The binder in this study covered a patch of short helices and connecting loops on a YdaS/YdaT antitoxin from Comamonadaceae. That surface mixes exposed tryptophans and aliphatic side chains with several charged residues, most of them acidic. The binder was a nanobody (VHH) of 115 residues.

Target sequence: MTTATTEDDKASMKDVAIKAIKLLGGPVEAQRKVQAPTYQSVQSWASNGVPPRYCIRVSELTGIRLDELRPNDWDRYWIAPSAAQPKEASNV

Starting nanobody sequence: QVQLVESGGGLVQAGGSLRLSCAASGFTFIIQIMAWYRQAPGKEREWVAAIAMYSGSAKYADSVKGRFTISRDNAKNTVYLQMNSLKPEDTAVYYCYVLSARQYWGQGTQVTVSA

In silico complex, binder last:
């Protein structure tokens, strides 16, 4: 048996996305609460995880942490490495 | 009132060690991620290391991997950066970063590594 891999993180991310959708009241209610384009896009979170752009709002509404929502890449979108411009007070 | 208090910077000879601290207070939403960035004179600010505060999972820039260690104390909402085997190119102002519901930046602490 090999060590934990991206597959384990991806499976956890899917389970957490399903939990998030349930806590938000199902796909239609989740769509409304996070202003997603369609409820079908929210349904896709069960296969793909919660997209980074919705993670902060989902975290606020459900209490689920960002590193639970995206265990493999939580460092990428909100503490972005060299490509990002994490400027100044504008991000306060 | 949100506050980030950085400490531990200073002057050290190459090969030496320093430990930076950043204590966060005044947050009403949980602190999810803490990180360190640095900015050397004439260069862009760059990410150094980050830690997910609950799980303790840590990630590092390639340039510091194996030399720097980020750790946290959740009871104190404090993150640490242990910097070993310091090089002159590590000279920079080091900034604490906190992600809660929003992003917050510290004022910075100077680290100077002399040859």
């Amino acid at each position: 048996m090999t060590t934990a891999t991206t597959e384990d993180d991806k499976a956890s991310m899917k389970d957490v996305a399903i939990k998030a959708i349930k806590l938000l009241g199902g796909p239609v209610e989740a769509q409304r609460k996070v202003q997603a384009p369609t409820y079908q896009s929210v349904q896709s979170w069960a296969s793909n995880g919660v997209p980074p752009r919705y993670c902060i709002r989902v975290s606020e509404l459900t209490g689920i942490r960002l590193d639970e929502l995206r265990p493999n890449d939580w460092d990428r979108y909100w503490i972005a490495p060299s490509a990002a411009q994490p400027k100044e007070a504008s991000n306060v | 009132q949100v506050q980030l208090v950085e400490s531990g910077g200073g002057l050290v000879q190459a090969g030496g060690s320093l430990r930076l601290s950043c204590a966060a207070s005044g947050f009403t939403f949980i602190i999810q991620i803490m990180a360190w960035y640095r900015q050397a004179p004439g260069k862009e600010r760059e990410w150094v290391a980050a830690i997910a505060m609950y799980s303790g999972s840590a990630k590092y820039a390639d340039s510091v991997k194996g030399r720097f260690t980020i750790s946290r104390d959740n009871a104190k909402n404090t993150v640490y950066l242990q910097m070993n085997s310091l090089k002159p190119e590590d000279t920079a102002v080091y900034y604490c970063y906190v992600l809660s519901a929003r992003q917050y930046w510290g004022q910075g602490t100077q680290v100077t590594v002399s040859a």

Residues are numbered sequentially along each chain, without an antibody numbering scheme. Every structure here was computed, and every outcome rests on a prediction about the interface rather than a measured affinity.

In the starting model, the nanobody's Ile33 and Ala50 lay against the target's Trp74 and Ile79, while its Leu99 met Leu66 and Trp78. Around them, the binder's Gln32 and Ser55 hydrogen-bonded to the target's Ser59 and Asp67, respectively, and its Lys59 formed a salt bridge with Asp75. A script chose the substitutions, applying each to the best design so far.

## Design 1: R102H

With R102H applied to the binder, predicted binding stayed flat. Neither arginine nor histidine at this CDR3 position kept a steady contact with the target, so the shorter, mostly uncharged side chain apparently had little to lose. The starting design remained the best so far.

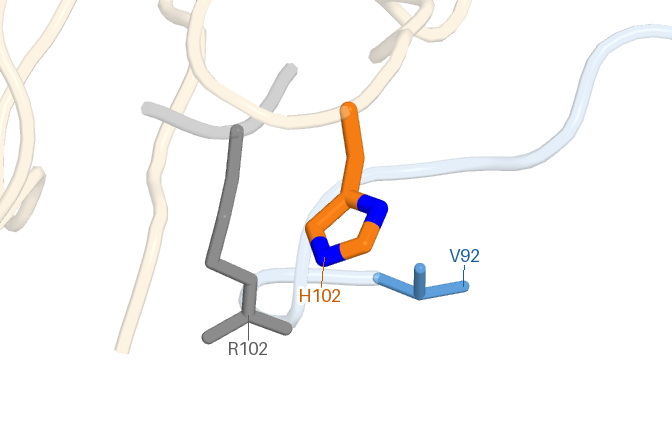
R102H near the target's Val92, with the old side chain in gray, the new one in orange and target residues in blue. Here and below, any dashes link polar atoms that lie close in one sampled model; some don't hold up in repeat predictions, and the text doesn't count them.

## Design 2: A50L

The A50L variant was predicted to be a worse binder than the best design so far. Ala50, in CDR2, had rested its methyl group against the target's Trp74 and Ile79. With leucine, the model could not place the binder reliably. Leucine suits such greasy neighbors chemically, so size was the likelier problem, and alanine stayed.

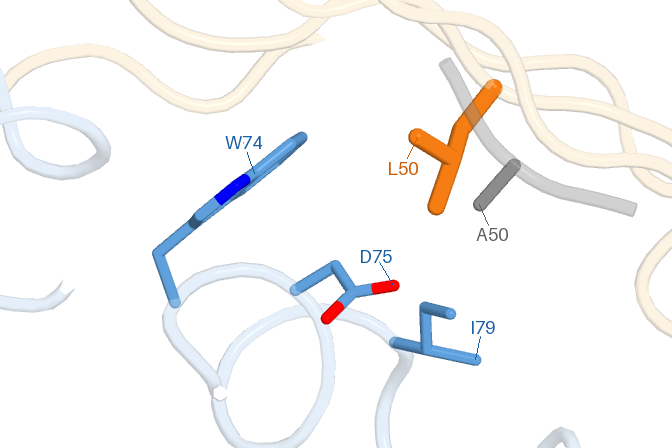
A50L beside the target's Trp74, Asp75 and Ile79.

## Design 3: Y104F

The Y104F variant's predicted affinity was maintained. The substitution removed a hydroxyl from a CDR3 residue that had no lasting contact with the target before or after. The binder shifted its position without a clear gain, and the change was not kept.

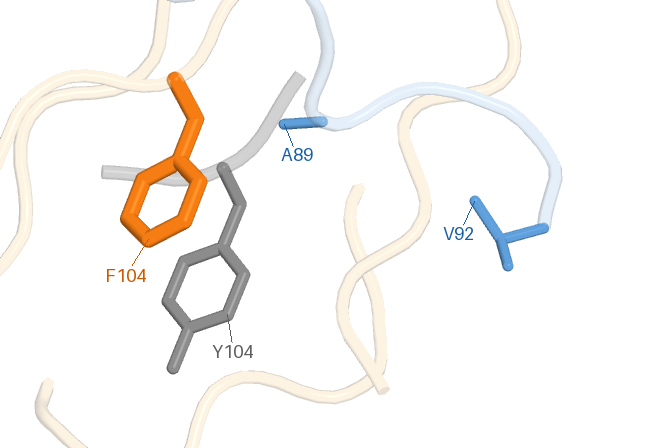
Y104F with the target's Ala89 and Val92.

## Design 4: A50E

When the binder underwent A50E, its complex was predicted to form less readily. Alanine's contacts with the target's Trp74 and Ile79 gave way to an uncertain binding arrangement. Glutamate probably brought both extra bulk and a charge that would be costly to bury among nonpolar groups. It was discarded.

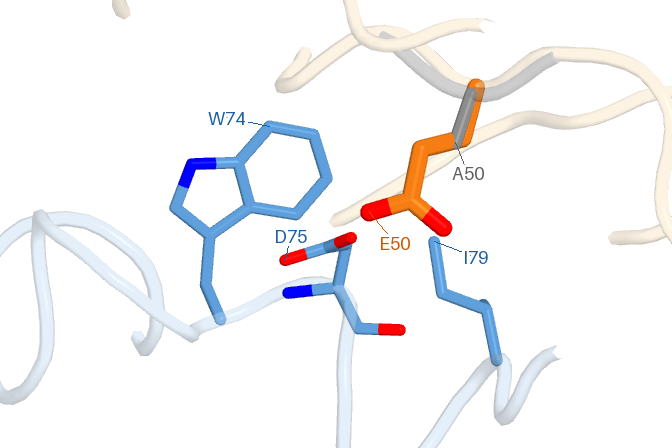
A50E laid onto the earlier design's pose, with the target's Trp74, Asp75 and Ile79.

## Design 5: S57N

As for S57N, the binder ended up binding about as well as before in the prediction. Serine at this CDR2 position only grazed the target's Trp74, and asparagine did the same, although the binder moved. One small polar residue seemed as good as another at this edge, and serine was retained.

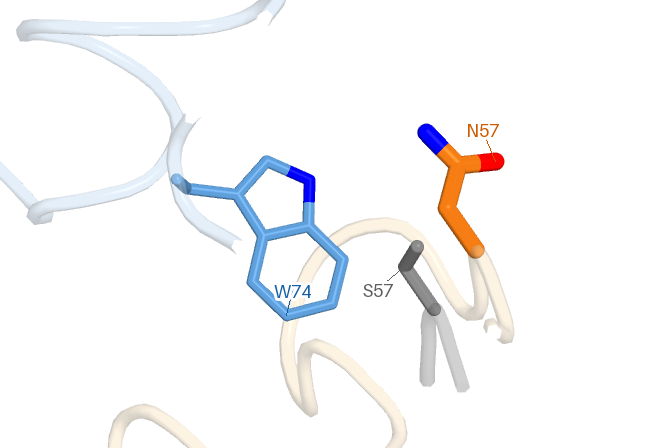
S57N next to the target's Trp74.

## Design 6: A50W

A50W yielded a looser predicted binder. Where alanine had fitted against the target's Trp74 and Ile79, tryptophan left no dependable model of the complex, and it too was dropped. Aliphatic, acidic and aromatic replacements had now fared alike. All were larger than alanine, which suggests that position 50 had very little room.

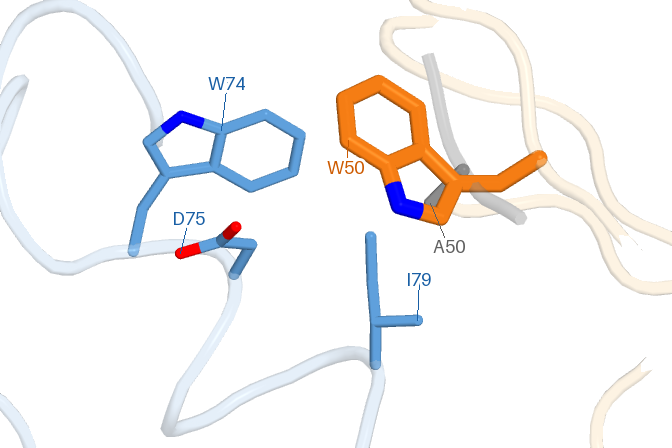
A50W with the target's Trp74, Asp75 and Ile79.

## Design 7: Y54E

Applying Y54E left predicted binding level. Tyr54, in CDR2, had leaned on the target's Arg65, and glutamate kept that contact. An acid beside an arginine might be expected to form a salt bridge, but none appeared. The binder's framework Tyr37 picked up a contact with the target's Ala80, which was not enough to displace the starting design.

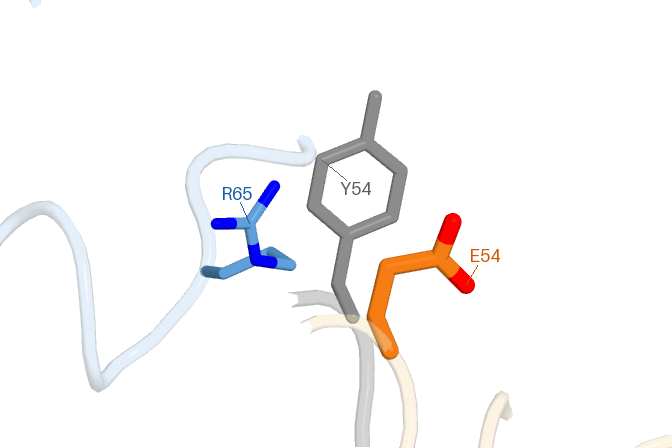
Y54E beside the target's Arg65.

## Design 8: Y54N

In the prediction, the Y54N variant was as good a binder as the best design so far. Asparagine also lay against the target's Arg65, with some repositioning of the binder. At this stage the contact did not seem to need an aromatic ring, but with nothing gained, tyrosine stayed.

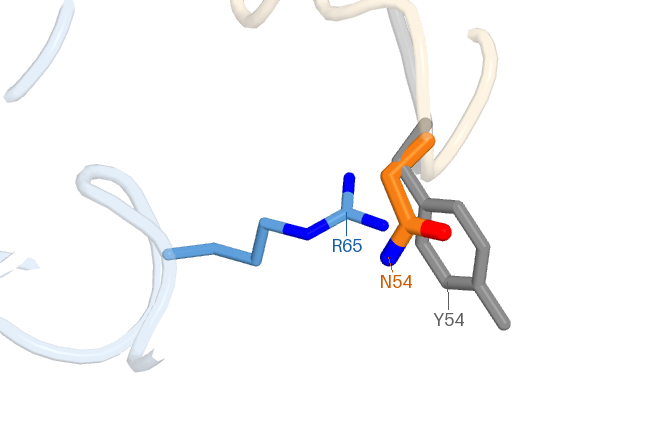
Y54N beside the target's Arg65.

## Design 9: I33R

The I33R variant's predicted affinity decreased. Ile33, in CDR1, had nestled against the target's Trp74 and Ile79, and with arginine the binder's placement became doubtful. A long, charged side chain was probably a poor substitute for a compact hydrophobic one here, even with the target's Asp75 nearby. Isoleucine was kept.

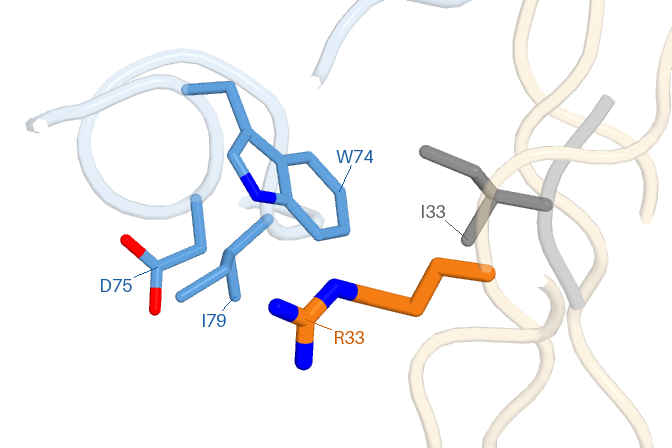
I33R with the target's Trp74, Asp75 and Ile79.

## Design 10: F29S

Once the binder underwent F29S, its complex was predicted to form more readily. Phe29, in CDR1, had pressed against the target's Glu60, whereas serine made no steady contact, and the binder settled differently. The contacts alone do not explain the gain, though removing a bulky ring from beside a charged residue may have allowed a better fit. This became the best design so far.

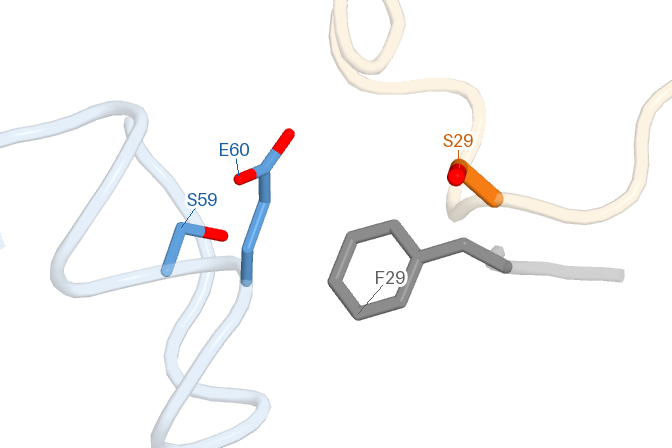
F29S near the target's Ser59 and Glu60.

## Design 11: S100E

As for S100E, the binder ended up with worse predicted binding. Ser100, in CDR3, had brushed the target's Ile56, while glutamate found no regular partner. The binder shifted, and its Tyr97 gained a contact with the target's Ile79. An extra negative charge near a rather acidic surface may have hurt, but the contacts give no clear cause. The F29S design stood.

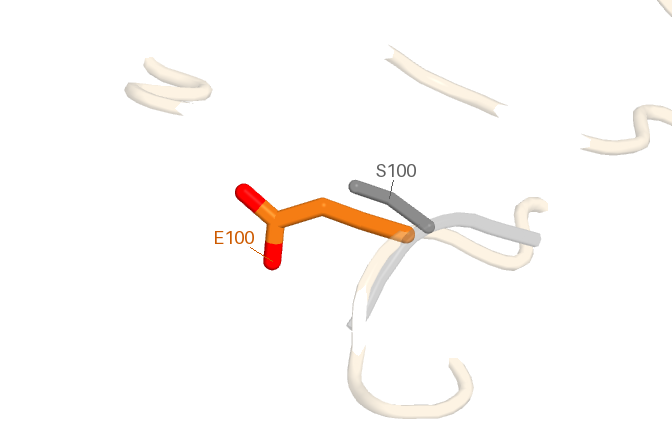
S100E, with no target residue close enough to be drawn.

## Design 12: A52G

A52G yielded a much tighter predicted binder. Ala52, in CDR2, had sat against the target's Asp67 and Trp74, which glycine touched only lightly.

The gains came elsewhere, between the nanobody's framework and a loop of the target. The binder's Glu44 hydrogen-bonded to Ser82, and the backbones of its Arg45 and Trp47 bonded to those of Ala83 and Pro81, respectively. Losing the methyl group, or gaining glycine's flexibility, may have let the binder seat itself more fully. A52G was carried forward with F29S.

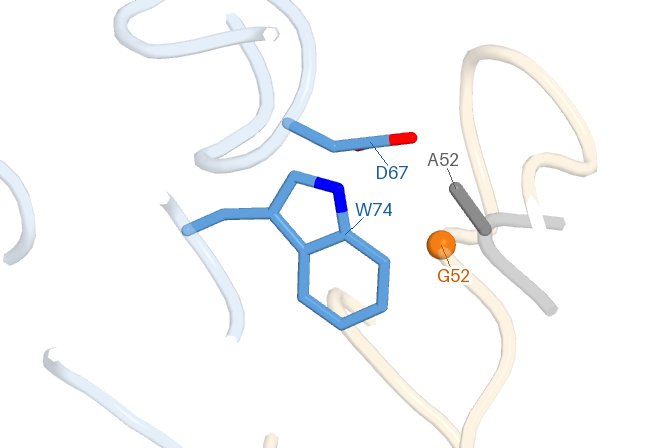
A52G beside the target's Asp67 and Trp74.

## Design 13: Y54R

With Y54R applied, predicted binding went down sharply. By now the binder's Tyr54 touched the target's Arg65 and Glu68, and its backbone hydrogen-bonded to Asp67. Arginine kept the Arg65 contact and the backbone bond, and formed a salt bridge with Glu68.

However, the neighboring Met53 lost both its contact with the target's Arg65 and its backbone bond to Asp67, and the binder's Glu44 let go of Ser82. A positive charge beside Arg65 may have unsettled the loop. That would fit the earlier tolerance of glutamate and asparagine, though those were tested before F29S and A52G. Tyrosine was retained.

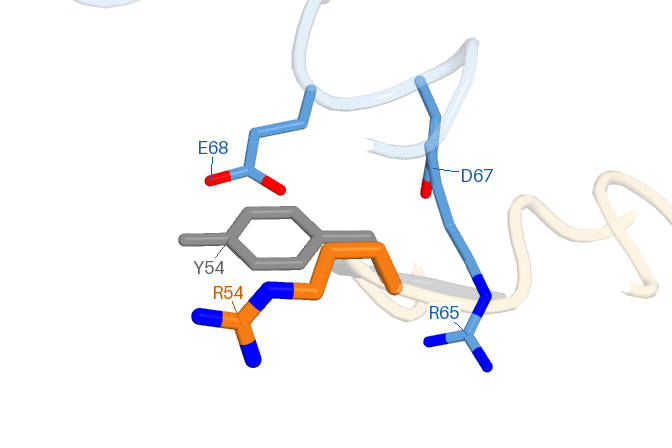
Y54R among the target's Arg65, Asp67 and Glu68.

## Design 14: L99F

The L99F variant was predicted to be a better binder than the best design so far. In that design, Leu99 of CDR3 reached only the target's Trp78. Phenylalanine spanned Ile56, Leu66 and Trp78, suggesting that its broad ring filled this hydrophobic patch more completely.

Other contacts rearranged. The binder's Ile33 traded the target's Ile79 for Trp78, and its Trp105 met Ala80. Its Arg45 exchanged the backbone bond with Ala83 for a bond to the backbone of Ala84, and its Glu44 lost Ser82. L99F joined F29S and A52G.

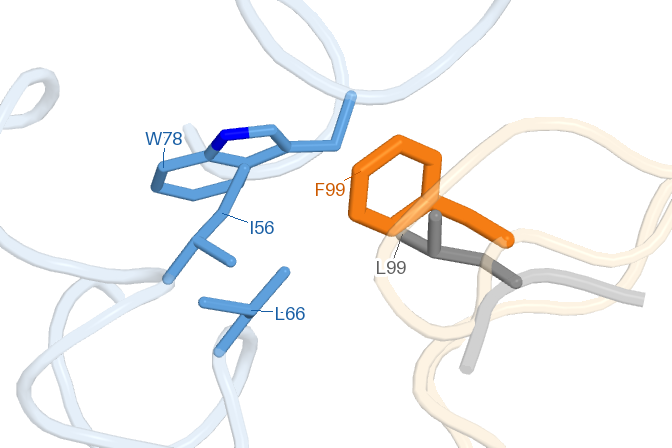
L99F with the target's Ile56, Leu66 and Trp78.

## Design 15: F99A

The F99A variant's predicted affinity decreased steeply. Alanine lost the ring's contacts with the target's Ile56 and Leu66 and scarcely reached Trp78. Phenylalanine was therefore kept. Its advantage over both leucine and alanine pointed to a site that rewards a large nonpolar side chain.

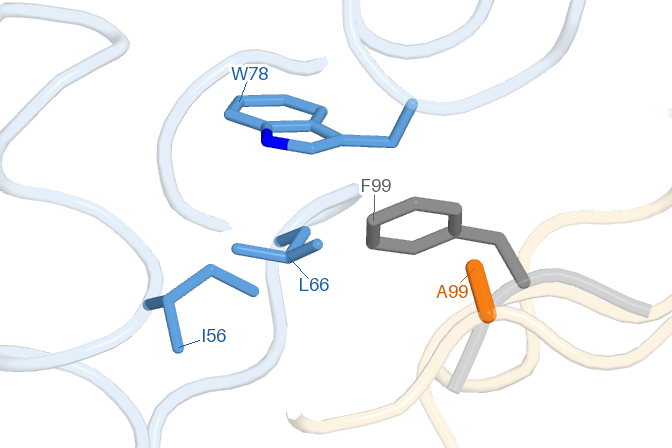
F99A with the target's Ile56, Leu66 and Trp78.

## Design 16: I33T

When the binder underwent I33T, its complex was predicted to form far less readily. Isoleucine had lain against the target's Trp74 and Trp78. Threonine still met Trp74 but replaced the packing against Trp78 with a hydrogen bond to its backbone. The binder's Tyr97 lost its own bond to that backbone and instead bonded to and touched Ala80.

Threonine is branched like isoleucine but smaller and polar. Together with the arginine result, this suggested that position 33 needs nonpolar surface, and the substitution was not kept.

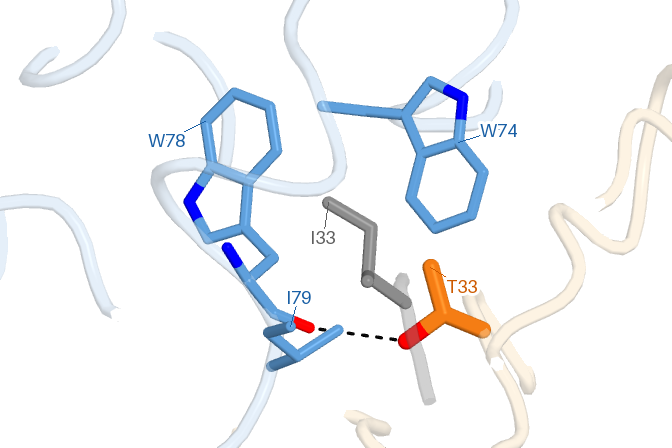
I33T with the target's Trp74, Trp78 and Ile79.

## The overall best design

The best was design 14, carrying F29S, A52G and L99F. It was predicted to bind far better than the starting nanobody, and its interface was modelled with confidence.

Final nanobody sequence: QVQLVESGGGLVQAGGSLRLSCAASGFTSIIQIMAWYRQAPGKEREWVAAIGMYSGSAKYADSVKGRFTISRDNAKNTVYLQMNSLKPEDTAVYYCYVFSARQYWGQGTQVTVSA

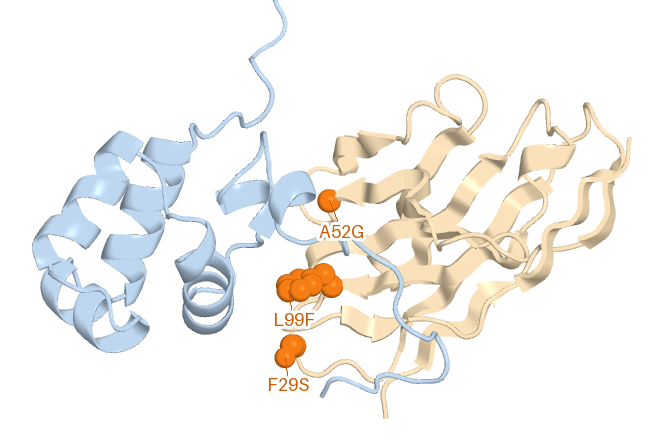
The whole final complex, with the target in pale blue, the binder in pale orange and the side chains that differ from the start as orange spheres.

## What this target wants

The predictions favor a hydrophobic center with side chains sized to their sites. On the binder, that means phenylalanine at 99 across the target's Ile56, Leu66 and Trp78, and isoleucine at 33 against Trp74 and Trp78. Small residues are favored nearby, with alanine at 50 facing Trp74 and glycine at 52. Serine is preferred to phenylalanine at 29.

Around this center, the final model has the binder's Gln32 bonding to the target's Ser59 and the backbone of Leu66, and binder residues 53 to 55 holding Asp67 through their backbones. The binder's Tyr37, Arg45, Trp47, Tyr97 and Trp105 line the target loop from Trp78 to Ala84. Apart from position 54, these supporting residues were never substituted, so their individual value is untested.

The predictions argue against extra bulk at 50, polar or charged residues at 33, a small side chain at 99, arginine at 54 and glutamate at 100. The conservative changes at 57, 102 and 104 made little difference. A new salt bridge or hydrogen bond was no guarantee of better predicted binding when surrounding contacts were lost.